# Fitting a minibinder to the charged and aromatic surface of a sigma factor

The chemical problem at this site was that oily and charged side chains shared one surface. Tyrosines, phenylalanines and leucines lay among lysines, aspartates and glutamates, mostly on helices. A binder had to cover the first group without cutting the second off from water and leaving its charges unpaired.

The target was an ECF subfamily RNA polymerase sigma-24 factor from Flavobacteriaceae.

Its sequence was: MSRQLIKRLKTGDQKAFKEVYLLYYDKLIHLGKSFEHGFLSPDDFVQETFLKIYHNREQLKVDAPLDKQLYVICRNLILNNLKRDKKVISIHGNLVDPFFEGLTYSEDDLQIKQKLFYKWVAELPDQQQKVYTLHKIERYSYSEIAQLTNLSKKTIANHIYLATKFIQKKVAEH

The starting design was an 82-residue minibinder that met the target with two helices and the loop between them.

Its sequence was: SDDEEVLQAISGQADLVRVLARATREYYQRSAALLASDGRATPATYRALYRILLGRFLKYARQYYEIFVGEALRRRARRRAQ

All structures and binding outcomes here were computed, and none was measured. Each mutant was made from the best design so far and compared with it, and changes were carried forward only when computed binding went up.

## L49F

With L49F, in the binder's second helix, computed binding went down. The leucine had nestled against the target's Y140 and L148, whereas the phenylalanine only grazed them. The binder's L53 also lost its contact with Y140, although its Y27 gained a hold there. The rigid ring probably fitted this spot less well than leucine.

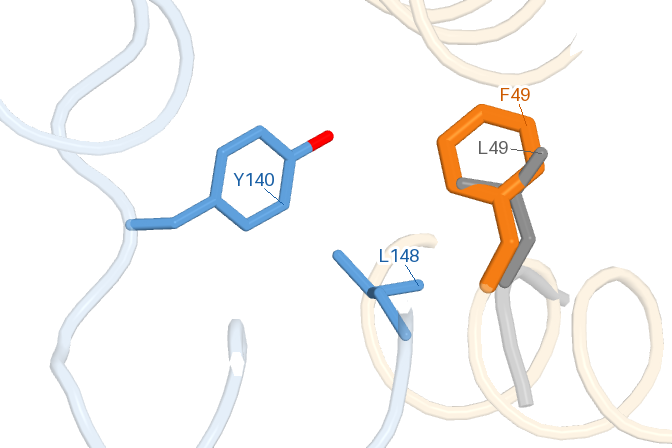
L49F beside the target's Y140 and L148, with the old side chain in gray, the new one in orange and target residues in blue. In every panel, a dashed line is a polar contact in that particular model; the text goes by what most predictions agree on, which may be fewer bonds.

## D38P and L49F

Combining the loop change D38P with L49F sent computed binding sharply down. The binder's D38 had formed a salt bridge with the target's K130, but this mutant could not be placed reliably on the target. Since L49F alone had cost less, the proline probably added to the damage by removing the charge or constraining the loop.

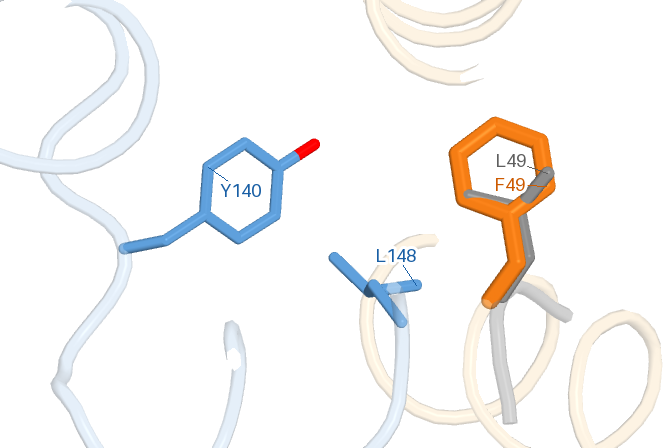
The L49F change of this mutant, with the target's Y140 and L148.

## E71S

E71S, in the second helix, left computed binding about the same. The glutamate had only brushed the target's Q14 and Y54, and the serine just brushed Q14, so there was apparently little to lose.

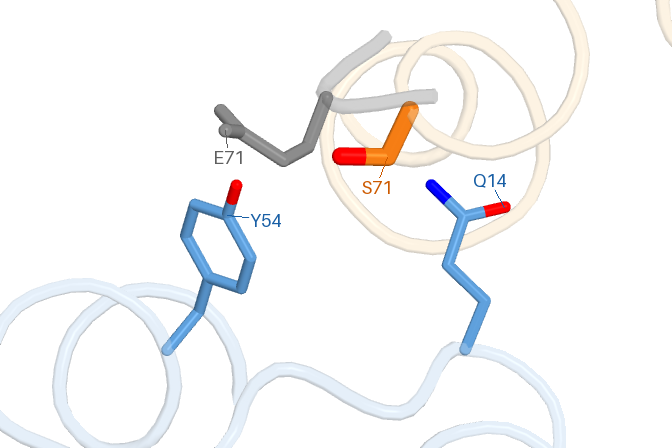
E71S near the target's Q14 and Y54.

## A48R

Computed binding hardly moved with A48R, also in the second helix. The alanine had scarcely reached the target's Q147 and L148. The arginine lay against Q147 and hydrogen-bonded to its backbone, while the binder's L35 lost contact with the target's L134. Gain and loss may have cancelled.

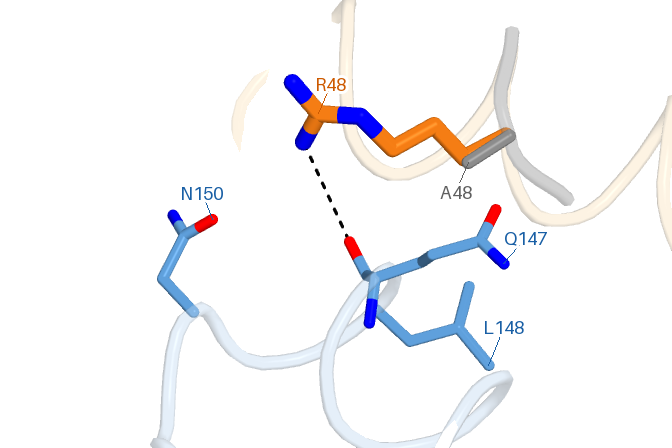
A48R with the target's Q147, L148 and N150.

## L34F and F68P

This mutant carried L34F in the first helix and F68P in the second, and its computed binding went down. The binder's F34 kept the leucine's target partners, K130, T133 and L134. Its F68 had rested on the target's F17, K18 and Y21, but the proline met Y54 instead, and the binder shifted. Losing an aromatic ring to a helix-breaking residue seemed the likelier cause, though neither change was tested alone.

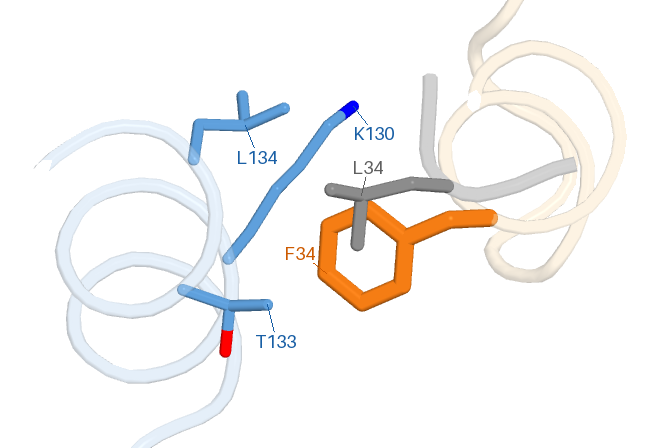
L34F among the target's K130, T133 and L134, with the old binder overlaid on the new pose.

## S31N and R56M

Computed binding dropped steeply when S31N and R56M were made together. Both original residues, one on each helix, had touched the target's Y140. The serine had hydrogen-bonded to it, and the arginine to the backbone of the target's E138 and R139. The mutant gave no dependable model of the complex, and the blame could not be divided.

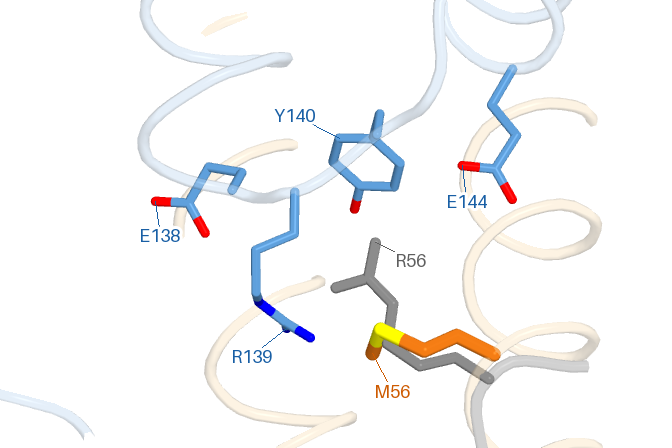
R56M overlaid on the earlier design's pose, with the target's E138, R139, Y140 and E144.

## R22K

R22K, in the first helix, made no real difference to computed binding. The arginine had formed a salt bridge with the target's D26, and the lysine found no lasting partner. That bridge apparently contributed little.

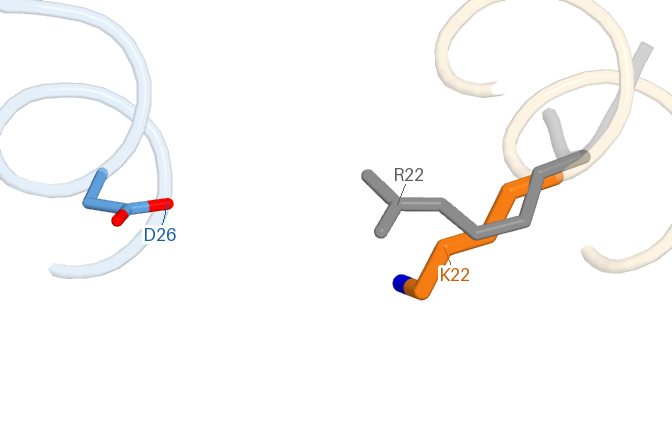
R22K beside the target's D26.

## Y60N and V69H

With Y60N and V69H in the second helix, computed binding stayed about level. The asparagine kept the tyrosine's contact with the target's Q47 but lost its hydrogen bond to D44. The valine had only skimmed the target's Q14, and the histidine made no consistent contact. A new salt bridge from the binder's R30 to the target's D43 may have compensated.

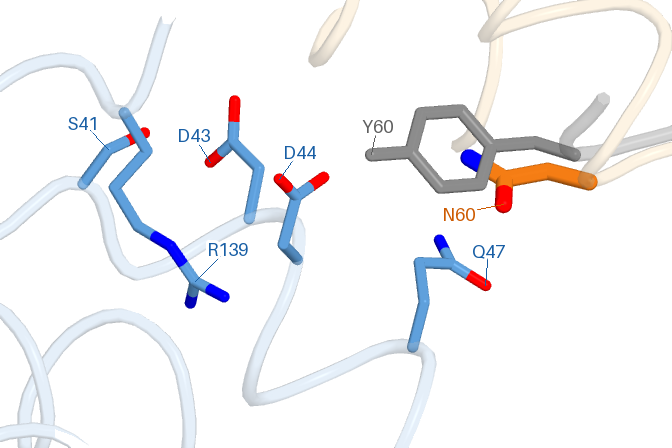
Y60N with the target's S41, D43, D44, Q47 and R139.

## R56Y and I67F

The second-helix pair R56Y and I67F took computed binding far down. The arginine had held the target's loop at R139 and Y140, and the isoleucine had sat against its F17 and L51. No trustworthy arrangement emerged for the mutant, so either new ring, or both, could have been responsible.

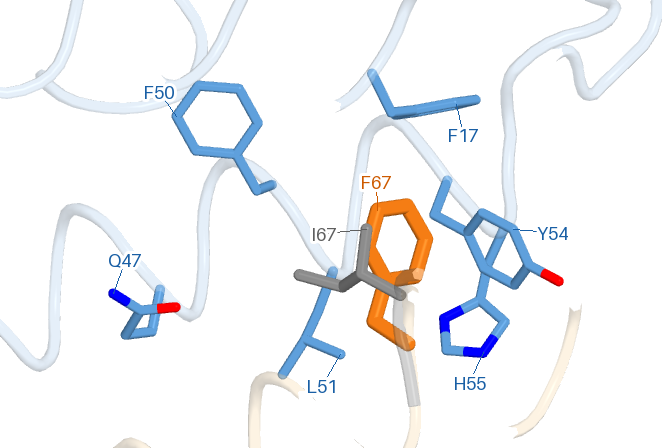
I67F overlaid on the earlier design's pose, among the target's F17, Q47, F50, L51, Y54 and H55.

## E71P

Computed binding was essentially unchanged by E71P. The proline settled against the target's Q14, which the glutamate had hardly reached, and the backbone of the binder's A72 gained a hydrogen bond to the same residue. Proline usually strains a helix, but was perhaps tolerated at this fringe of the interface. The starting design remained the best so far.

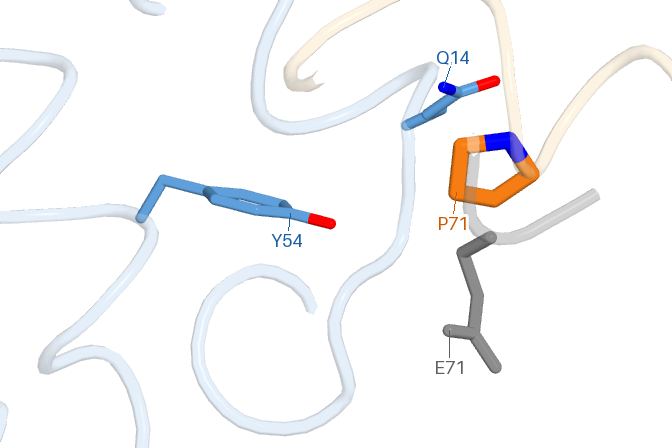
E71P near the target's Q14 and Y54.

## G12Y and L16V

With G12Y and L16V in the first helix, computed binding went up. The glycine had made no lasting contact, whereas the tyrosine lay across the target's Q14, K15 and K18. The valine kept the leucine's contacts with the target's K18 and Y21. The added packing, or the removal of a flexible glycine from a helix, could have helped, but neither change was isolated. Both were carried forward.

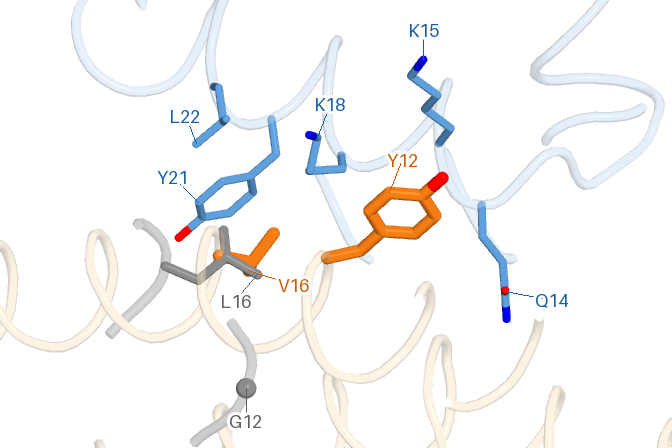
G12Y and L16V with the target's Q14, K15, K18, Y21 and L22.

## F68H

F68H, made on this new background, brought computed binding down a long way. The phenylalanine had fitted against the target's Q14, F17 and K18. In the mutant the binder moved, leaving the histidine in faint contact with the target's L31, Y71 and R75 and pulling the binder's Y12 off its partners. The smaller, more polar ring apparently could not anchor this end, in keeping with the shift seen in the mutant containing F68P.

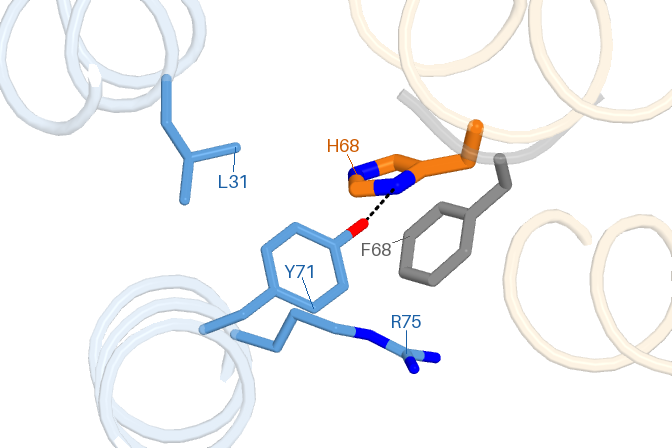
F68H with the target's L31, Y71 and R75, the old binder overlaid on the new pose.

## Y12E and V16K

Computed binding went down heavily with Y12E and V16K. The glutamate gave up the tyrosine's packing and merely skimmed the target's Q14. The lysine hardly reached the target's Y21 and Q47, and the binder's D15 lost its salt bridge to the target's K18. A positive charge where valine had met K18 and Y21 was a plausible culprit, although the glutamate may have contributed.

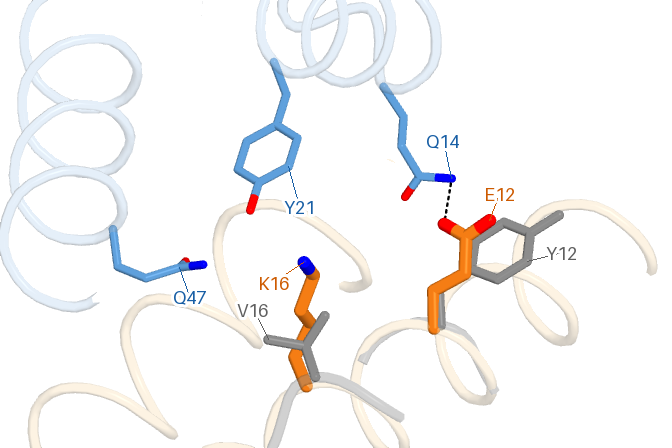
Y12E and V16K with the target's Q14, Y21 and Q47, the old binder overlaid on the new pose.

## Y12D

Y12D moved computed binding up. The aspartate gave up the tyrosine's contacts with the target's Q14 and K15, but stayed against K18 and formed a salt bridge with it. A well-placed charge seemed to be worth more than broad packing. Glutamate had made no such bridge, perhaps because of its length or the accompanying V16K. This mutant, with D12 and V16, became the best design so far.

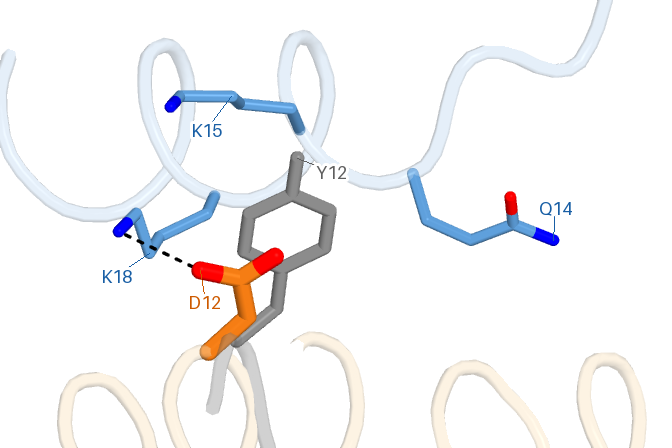
Y12D beside the target's Q14, K15 and K18.

## R56M

On its own, R56M drove computed binding far down. In the best design so far, the arginine formed salt bridges with the target's D44 and E144, hydrogen-bonded to the backbone of R139 and leaned on Y140. The mutant could not be positioned with any certainty. Methionine has length but no charge or hydrogen-bond donor, and losing those probably also hurt the earlier mutants that replaced the binder's R56.

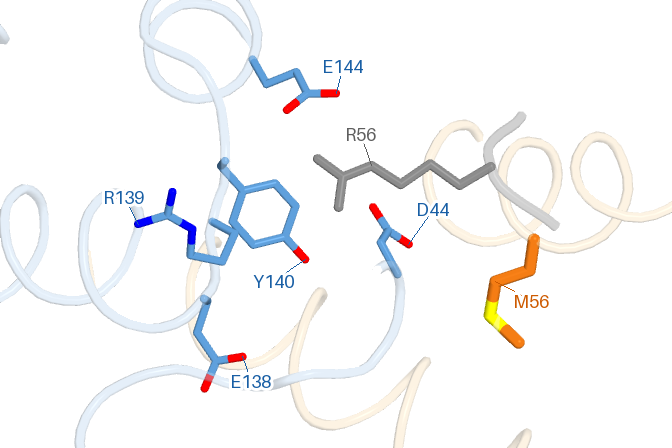
R56M overlaid on the earlier design's pose, with the target's D44, E138, R139, Y140 and E144.

## R30V

Computed binding went down with R30V, in the first helix. The arginine had paired with the target's D43 and E138, while the valine rested on its L40. A small hydrophobic contact apparently could not replace charge pairing in this acidic region.

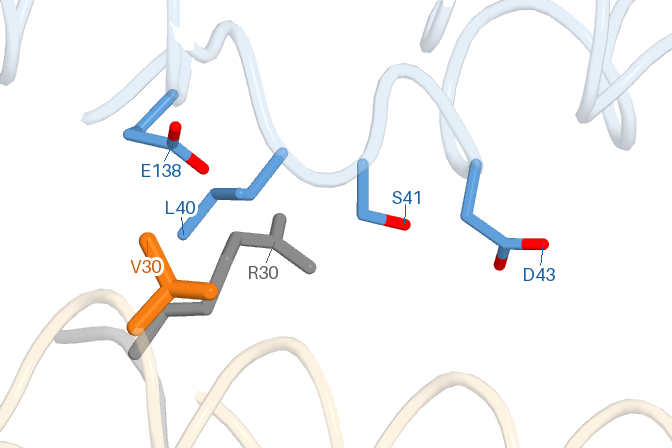
R30V with the target's L40, S41, D43 and E138.

## R22F and R40Q

Together, R22F and the loop change R40Q pushed computed binding down. The binder's R22 had by now only grazed the target's Y25 and D26, and the phenylalanine found no regular partner. Its R40 had lain against the target's Q127, whereas the glutamine just skimmed K130. These small differences in contact did not clearly explain the result.

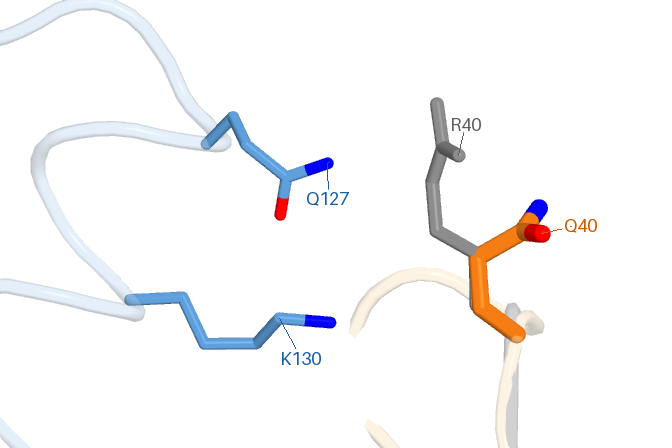
R40Q near the target's Q127 and K130.

## Y27W and R30K

For the first-helix pair Y27W and R30K, computed binding went down. The tyrosine had touched the target's D43 and Y140, while the tryptophan turned to S41 and D44, and each hydrogen-bonded to E138. The lysine kept the salt bridge to E138 but, like valine before it, lacked the one to D43. The binder's R56 also lost its bridge to the target's D44. A thinner charge network may explain the decline, though the changes were not separated.

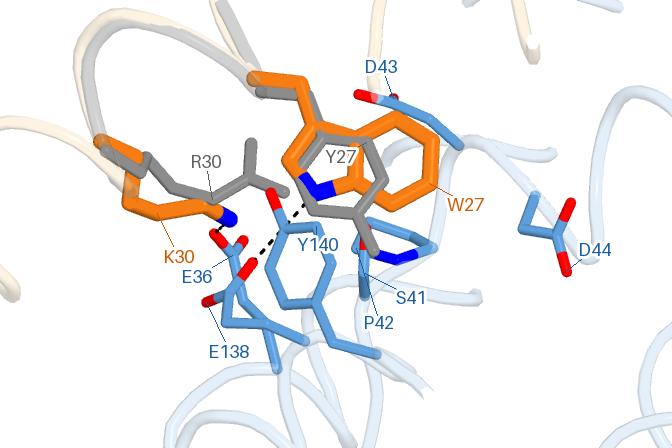
Y27W and R30K with the target's E36, S41, P42, D43, D44, E138 and Y140.

## The design with G12D and L16V

The best design overall was the Y12D mutant, which differed from the start by G12D and L16V. Its computed binding was far above that of the starting design, and its interface was predicted with confidence.

Its sequence was: SDDEEVLQAISDQADVVRVLARATREYYQRSAALLASDGRATPATYRALYRILLGRFLKYARQYYEIFVGEALRRRARRRAQ

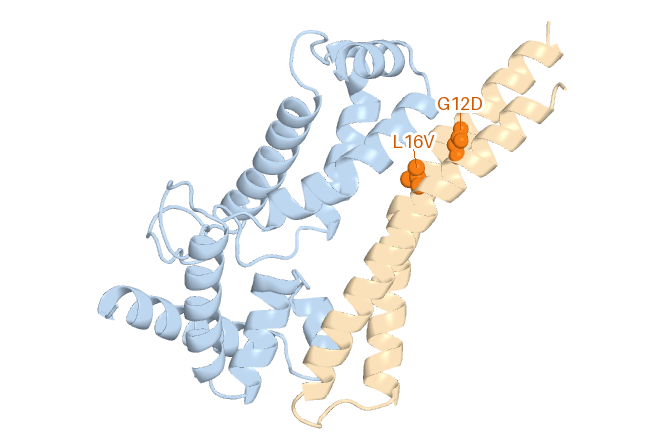
The whole final complex, with the target in pale blue, the binder in pale orange and the side chains changed by G12D and L16V as orange spheres.

## What this target wanted from a binder

Around the target's F17, K18 and Y21, the predictions favored hydrophobic packing bordered by negative charge. The binder's F68 appeared to be the anchor, with V16, V19, Y64 and I67 packed nearby, while its D12 and D15 paired with the target's K18.

Facing the target's D43, D44, E138 and E144, they favored arginines at binder positions 30 and, above all, 56. Around the target's L134, Y140 and L148, leucine was preferred to phenylalanine at binder position 49. The binder's Y27, S31, L34, L35, I52 and L53 completed that patch, and its D38 paired with the target's K130, though none of these was tested alone.

The predictions argued against uncharged replacements for those arginines and against histidine at binder position 68. Less certainly, because the changes came in pairs, they also disfavored proline at 38 or 68 and lysine at 16. The changes tried at binder positions 48 and 71 made little difference to computed binding, even when they added contacts.